Mutations in a minibinder against an ASCH domain-containing protein

The target is an ASCH domain-containing protein from Alphaproteobacteria.

Target sequence: MLVKIFEDQTQIAAAEVYALDPPMGVAVARLTPTEAYDSKRHANVIDGEFFGDRGDILQIETDDGTAIVCRVISIQDYPTLNERYVEMIGITEPSFEKLFADHPDFMSYWGR

Starting binder sequence: MNQEQKDKLRGDAIDVYLAGMKVINGVISKHVPDKVEKARAKRDSREAFMKFFMRVFEAVASQ

Modelled complex:
Amino acid sequence: MLVKIFEDQTQIAAAEVYALDPPMGVAVARLTPTEAYDSKRHANVIDGEFFGDRGDILQIETDDGTAIVCRVISIQDYPTLNERYVEMIGITEPSFEKLFADHPDFMSYWGR
Amino acid sequence: MNQEQKDKLRGDAIDVYLAGMKVINGVISKHVPDKVEKARAKRDSREAFMKFFMRVFEAVASQ
Repeated sequence: MLVKIFEDQTQIAAAEVYALDPPMGVAVARLTPTEAYDSKRHANVIDGEFFGDRGDILQIETDDGTAIVCRVISIQDYPTLNERYVEMIGITEPSFEKLFADHPDFMSYWGR
Repeated sequence: MNQEQKDKLRGDAIDVYLAGMKVINGVISKHVPDKVEKARAKRDSREAFMKFFMRVFEAVASQ
């Protein structure tokens, strides 16, 4: 599943979801930055160090433009490893089931 | 638990997760001097702690 991350109307990254925690409403994605991305402005964590809640200025949409409402957006940048992630924590809208019903981690967790 | 109770628990759980990561990262910084190994340890520990904490939250929420 692909999502887009914006500051205001500017897309700063795309991300591909690879891990879920349905009870916490958490999705973790690998981040692909655009030229508008700046880790000092957008990342909460750089090489494991927390610098602040910078996710307050960010918005996340599904690839088709549906806004994702979550409690915390936390970009984690590891420049030493050349890796970047985003945690979408406490997703409430759309419902987690509607977003990820077909995702392997979601199906495995609910096991019904 | 009803949905309102679960939402409040989820908020508290998120706060505990973020606070715990600060402690974990501090321990890693103290004991791992190499820059690459330190960054890798912090990344891996965050992934592991999230998975562990998810199980604890699920156990509490199911009551």

All structures and binding outcomes here are computed predictions about the interface, and none has been checked by experiment.

On the binder's first helix, Asn25 hydrogen-bonds to the backbone of target Gly48. What's the likely effect of N25F?

Prediction: Likely no real change. Phe25 rests against Gly48, and this nonpolar contact may make up for the lost hydrogen bond. The starting design remains the current lead.

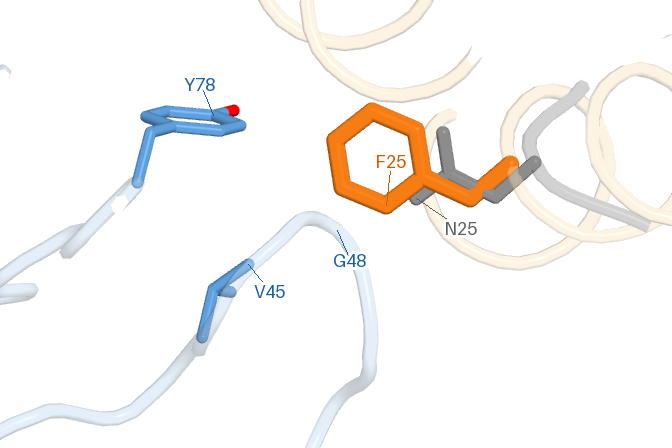
N25F near target Val45, Gly48 and Tyr78, with the old side chain in gray, the new one in orange and target residues in blue. Each close-up shows one of several predicted models, with close polar atoms joined by dashes; the discussion ignores those that don't recur across predictions.

On the binder's second helix, Met54 lies against target Asp21, and Phe57 against target Pro23 and Met24. Would M54T+F57L hurt how this binder sticks to the target?

Prediction: No, it is expected to help a great deal, and this design becomes the current lead. Thr54 hydrogen-bonds to Asp21 and also touches target Pro23 and Tyr109, while Leu57 keeps both of the old ring's partners. Binder Arg43 loses contact with target Tyr85, as does binder Met50 with target Glu87. A hydroxyl plausibly suits the acidic Asp21 better than methionine does, but either mutation could be behind the gain.

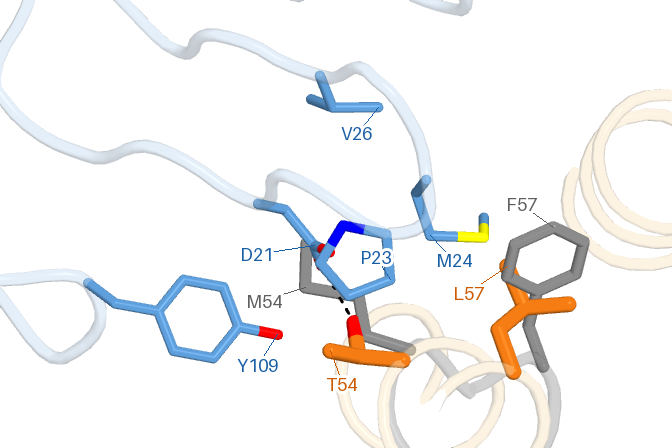
M54T+F57L with target Asp21, Pro23, Met24 and Tyr109.

Binder Ile14, on the first helix, sits against target Arg71 and Ile89, and Val36, on the second, against target Thr80. Is I14M+V36D an improvement or a regression over the current lead?

Prediction: A large regression. The complex cannot be modelled reliably, so there are no contacts to interpret. A more flexible side chain at 14 or a charge replacing a nonpolar contact at 36 could be responsible.

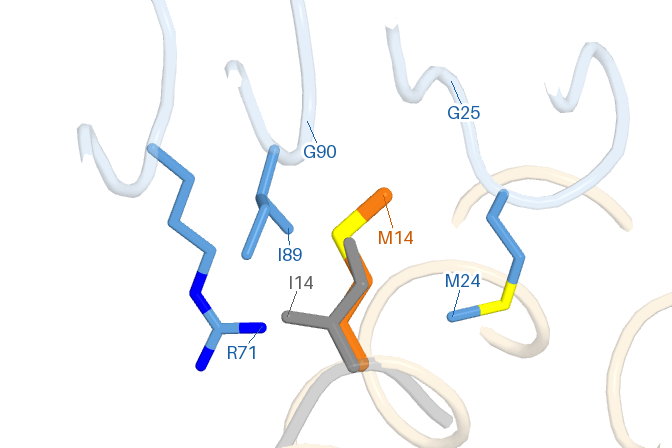
I14M with target Met24, Arg71 and Ile89.

Binder Ala13, on the first helix, grazes target Met24, while binder Thr54 hydrogen-bonds to target Asp21 and touches Pro23 and Tyr109. What's the likely effect of A13L+T54Y?

Prediction: Likely a large loss in binding. Leu13 meets Met24 more fully, but Tyr54 keeps only Pro23 and Tyr109. Binder Leu57 also loses Met24, and binder Glu58 loses its hydrogen bond and packing with Tyr109. The ring may be too bulky for threonine's place, though the two mutations are not separated here.

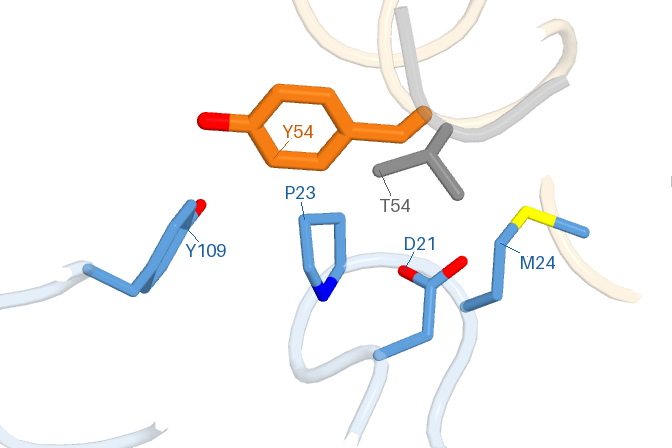
T54Y with target Asp21, Pro23, Met24 and Tyr109.

Arg46, on the binder's second helix, hydrogen-bonds to target Gln76 and forms a salt bridge with target Glu87. Would R46D hurt binding?

Prediction: No, likely no real effect. Asp46 gives up those interactions and puts a negative charge near Glu87, which would ordinarily be unfavorable. The contacts do not explain this tolerance, and the current lead keeps its arginine.

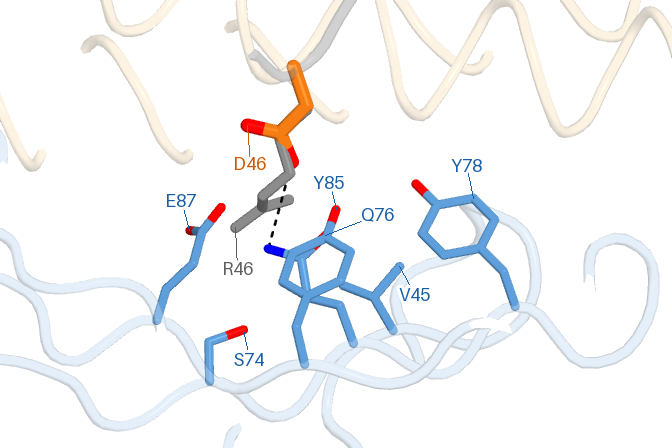
R46D with target Gln76, Tyr78, Tyr85 and Glu87.

Lys22, on the binder's first helix, leans on target Phe50. In terms of binding, is K22I an improvement or a regression?

Prediction: Neither; it is expected to perform on par and is not kept. Ile22 still meets Phe50, suggesting that either carbon chain suits the ring. Target Glu49 loses a hydrogen bond from binder Ser29 and a salt bridge from binder Lys42, at no evident net cost.

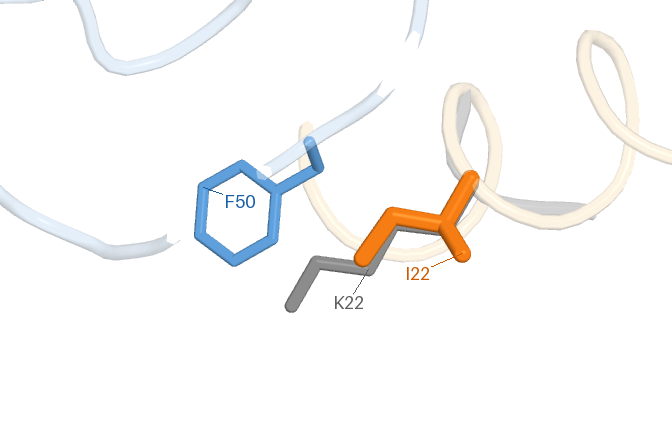
K22I beside target Phe50.

Binder Arg46 lies along target Gln76 and Glu87, making polar interactions with both. What's the likely effect of R46H?

Prediction: A large loss in predicted binding. His46 touches and hydrogen-bonds to both residues, although the salt bridge is gone. Aspartate also gives up that bridge and suffers no such penalty, so the contacts leave this result unexplained.

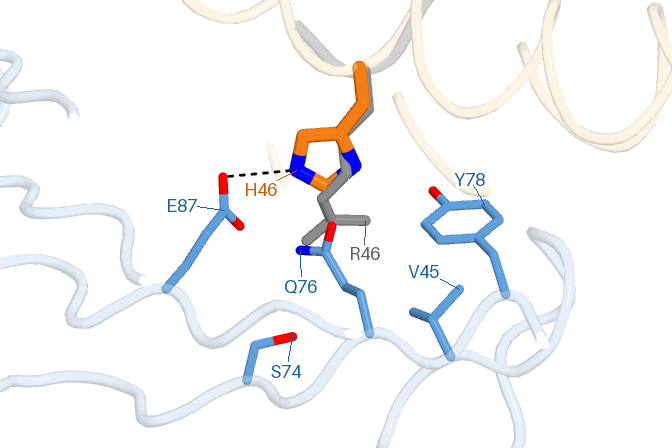
R46H with target Gln76, Tyr78 and Glu87.

Binder Gly11, on the first helix, only brushes target Arg71, while Met50, on the second, covers target Asp21, Met24 and Val26. Would G11D+M50F hurt the binder's hold?

Prediction: Yes, it's predicted to hurt badly. Asp11 gains a salt bridge and a backbone hydrogen bond with Arg71, and Phe50 keeps methionine's partners, so the contacts show no obvious cause. A rigid ring may fit less well at 50, or position 11 may have little room for aspartate.

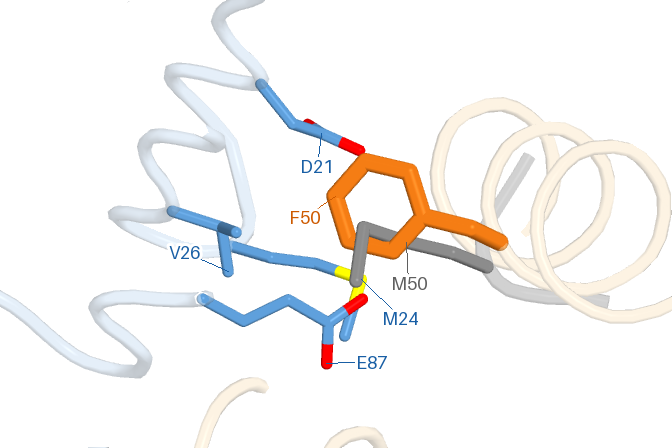
M50F with target Asp21, Met24, Val26 and Glu87.

Ser29, on the binder's first helix, hydrogen-bonds to target Glu49, and binder Met50 rests on target Asp21, Met24 and Val26. Is S29H+M50N an improvement or a regression?

Prediction: A severe regression, with no dependable placement of the binder on the target. Short, polar asparagine probably suits Met24 and Val26 poorly, but the larger histidine at 29 may also contribute.

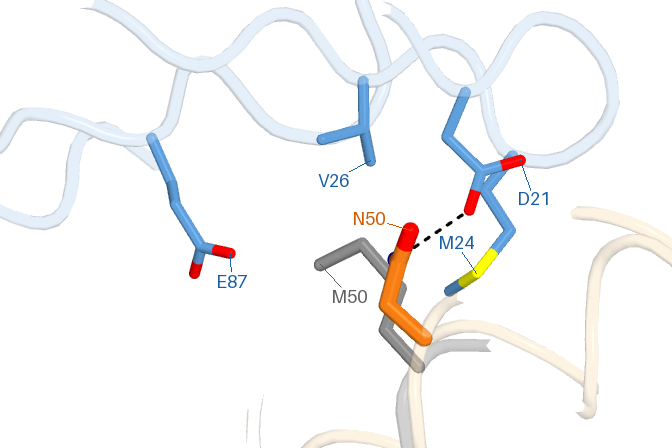
M50N with target Asp21, Met24, Val26 and Glu87.

Tyr17, on the binder's first helix, touches target Met24 and hydrogen-bonds to target Glu87. What's the likely effect of Y17F?

Prediction: Likely a gain in binding, and this design becomes the current lead. Phe17 loses the hydrogen bond and only skims Met24, so the contacts do not account for the gain. One possibility is that burying tyrosine's hydroxyl costs more than its bond returns.

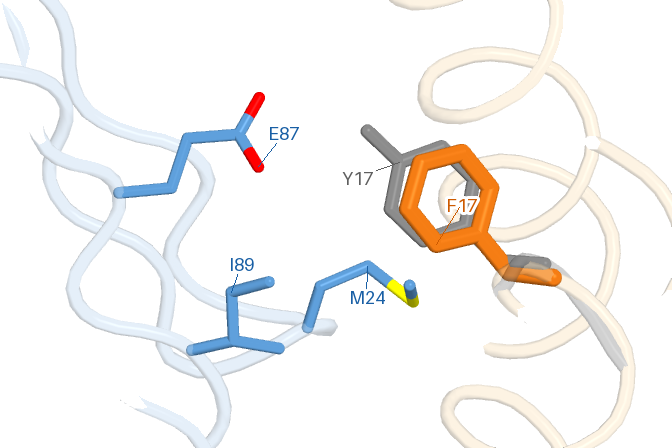
Y17F with target Met24, Glu87 and Ile89.

Binder Leu18, on the first helix, lightly touches target Val72 and Ile89, and binder Leu57 sits on target Pro23 and Met24. Would L18I+L57R hurt binding?

Prediction: Yes, a large loss is expected. Ile18 keeps only a faint contact with Val72, and Arg57 hydrogen-bonds to the Pro23 backbone but leaves Met24. Binder Phe17 and Thr54 gain contact with target Met24 and Tyr109 respectively, while binder Glu58 loses Pro23. A charge on this nonpolar patch is a plausible cause, though L18I may share the blame.

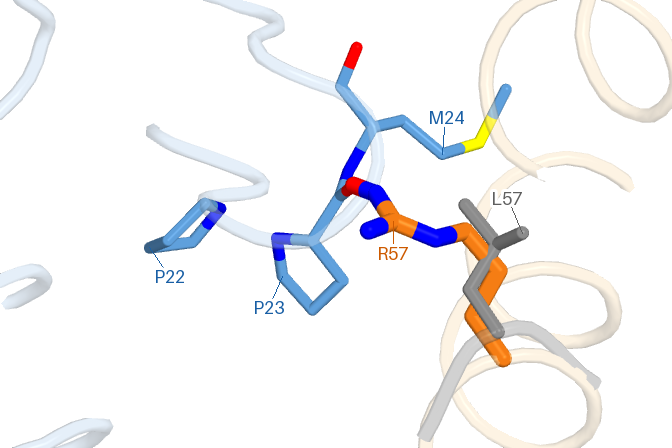
L57R with target Pro22, Pro23 and Met24.

Binder Ile14 meets target Arg71 and Ile89. On the binder's second helix, Lys35 touches target Thr80, and Glu58 touches target Pro23 and hydrogen-bonds to target Tyr109. Is I14V+K35I+E58Q an improvement or a regression?

Prediction: A large regression. Val14 keeps both partners with a smaller side chain, Ile35 hardly reaches Thr80, and Gln58 retains Pro23 but loses Tyr109. Several small losses may add up, and no one mutation can be singled out.

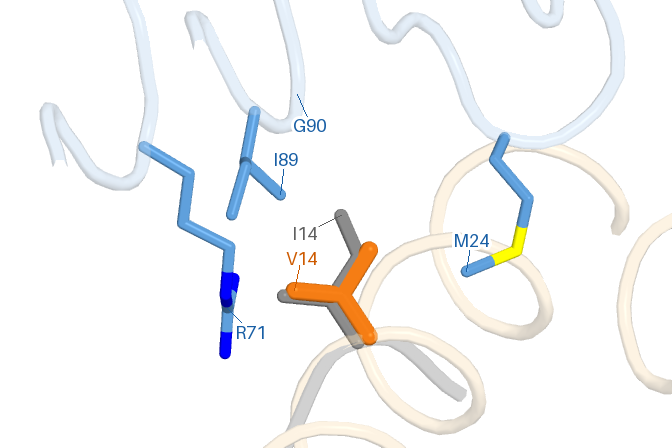
I14V with target Met24, Arg71 and Ile89.

Binder Lys35 lies against target Thr80. What's the likely effect of K35L alone?

Prediction: Likely no real change, so the current lead stands. Leu35 makes only glancing contact with Thr80, while binder Arg40 picks up target Leu81. The lysine's contact appears dispensable.

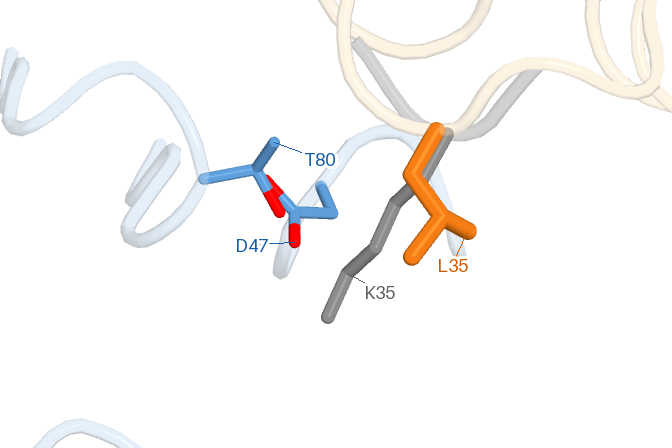
K35L with target Asp47 and Thr80.

Binder Leu57 covers target Pro23 and Met24. Would L57K hurt how the binder sticks?

Prediction: Yes, it's predicted to hurt greatly. Lys57 touches both residues and adds a hydrogen bond to the Pro23 backbone, and binder Ala13 gains contact with Met24. As with arginine, the new bond probably cannot repay the cost of drawing a charge out of water onto a nonpolar surface.

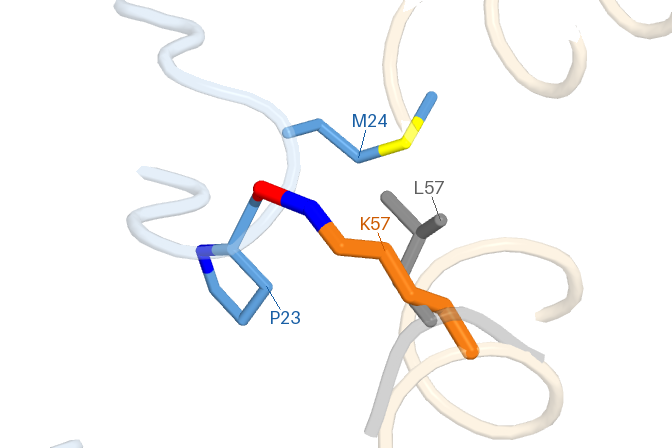
L57K with target Pro23 and Met24.

Arg10, on the binder's first helix, hydrogen-bonds to the backbone of target Pro23 and lies on target Met24, while binder Lys35 touches target Thr80. Is R10Y+K35T an improvement or a regression?

Prediction: A steep regression. Tyr10 contacts target Met24 and Arg71 but lacks the backbone bond, and Thr35 scarcely meets Thr80. Binder Asp15 loses its salt bridge to Arg71, although binder Arg43 and Met50 regain target Tyr85 and Glu87 respectively. Since position 35 tolerates leucine, R10Y is the likelier cause, but it is not tested alone.

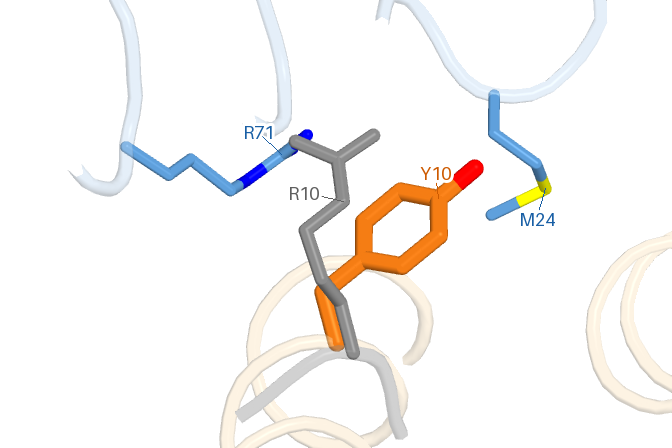
R10Y with target Met24 and Arg71, the old binder overlaid on the new pose.

Binder Ile14 nestles against target Arg71 and Ile89. What's the likely effect of I14F?

Prediction: Likely a loss in binding. Phe14 keeps Ile89 but leaves Arg71. Elsewhere, binder Lys22 and Met50 lose target Phe50 and Val26 respectively, while binder Arg10, Ala13 and Arg40 gain contacts with the target's Pro22 backbone, Met24 and Leu81. Such scattered changes suggest that the larger ring shifts how the binder sits.

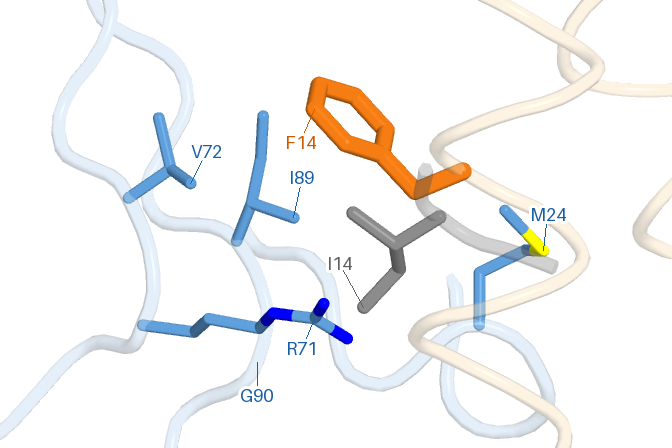
I14F with target Arg71, Val72 and Ile89.

Binder Ala13 grazes target Met24. On the binder's second helix, Phe53 rests on that same methionine, and Glu47 has no lasting target contact. Would A13L+E47P+F53I hurt binding?

Prediction: No, it should actually help, and this design becomes the current lead. Leu13 still only grazes Met24, Ile53 keeps the contact there, and Pro47 has no steady partner. Binder Arg40 gains target Leu81, binder Arg43 trades packing on target Glu83 for Tyr85, and binder Glu58 no longer packs against target Pro23 and Tyr109. Redistributing bulk around Met24 may improve the fit, or proline may bend the helix, but their shares are unknown. A13L also appears in the much poorer T54Y design, so it does not decide the outcome alone.

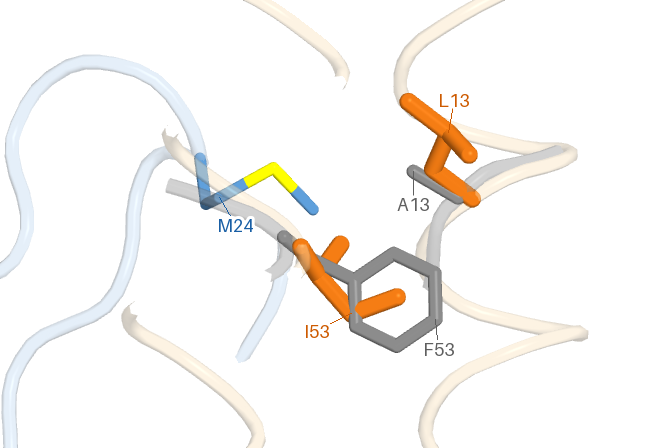
A13L+F53I around target Met24.

Binder Lys22 touches target Phe50, and binder Asn25 hydrogen-bonds to the backbone of target Gly48. Is K22S+N25T an improvement or a regression?

Prediction: Neither; it comes out on par and is not kept. Ser22 makes no stable contact, Thr25 just brushes Gly48, and binder Val36 loses target Thr80. This part of the interface seems to contribute little.

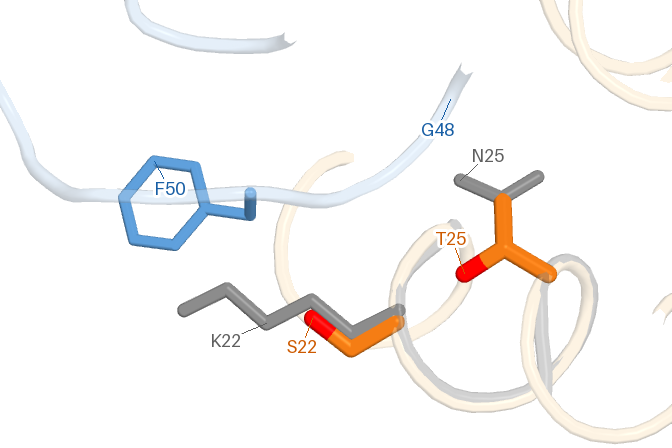
K22S+N25T with target Gly48 and Phe50.

Binder Gly11 hardly reaches target Arg71, and binder Lys22 leans on target Phe50. What's the likely effect of G11N+K22L?

Prediction: Likely no real change, and the current lead stays. Asn11 settles against Arg71 and Leu22 keeps Phe50. Position 11 apparently has room for a side chain of this size, which points toward Phe50 or aspartate's charge as the trouble in G11D+M50F.

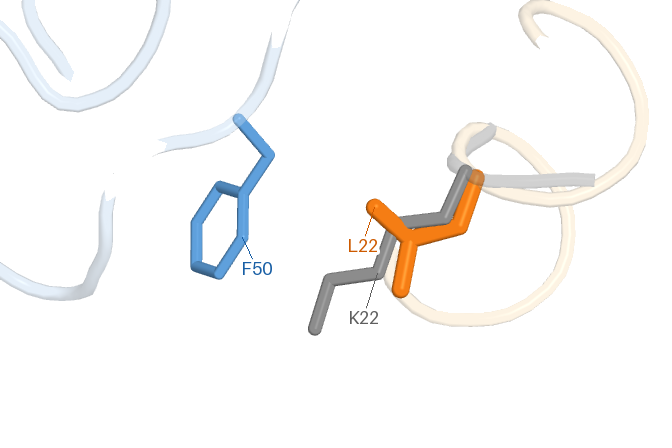
K22L beside target Phe50.

Which design comes out best overall?

Prediction: The one carrying A13L+Y17F+E47P+F53I+M54T+F57L, which has a confidently modelled interface and is predicted to bind far better than the start.

Final binder sequence: MNQEQKDKLRGDLIDVFLAGMKVINGVISKHVPDKVEKARAKRDSRPAFMKFITRVLEAVASQ

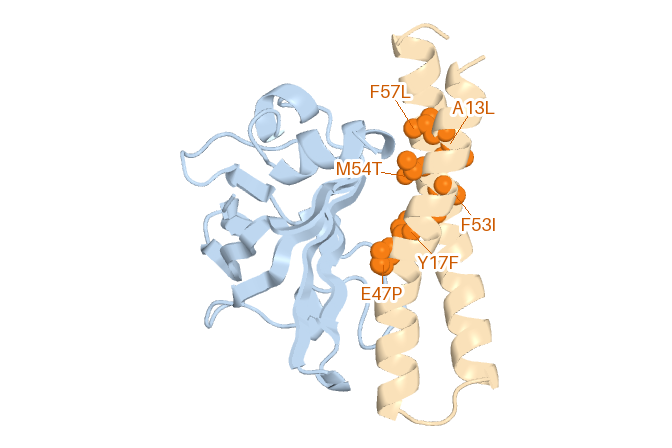
The final complex, with the target in pale blue, the binder in pale orange and side chains that differ from the start as orange spheres.

What does this target want from a binder?

The predictions favor nonpolar side chains of moderate size around target Pro23, Met24 and Val26, supplied by binder Met50, Ile53 and Leu57. Beside them, binder Thr54 offers a small hydroxyl to target Asp21, and binder Arg10 bonds to the target's Pro23 backbone. Binder Ile14 is the preferred fit against target Arg71 and Ile89, and phenylalanine beats tyrosine at binder position 17. Single mutations support the choices at 14, 17 and 57, while the others rest on combined changes.

Binder Arg43 and Arg46 pair with target Glu83 and Glu87, although position 46 accepts aspartate and fares badly with histidine. Binder positions 22 and 25 tolerate varied side chains, and 35 tolerates leucine. The predictions argue against a positive charge at 57 or phenylalanine at 14 and, less certainly, against aromatic rings at 10, 50 or 54 and a short polar residue at 50. On this surface, they tend to reward a well-fitted nonpolar side chain more than an extra hydrogen bond.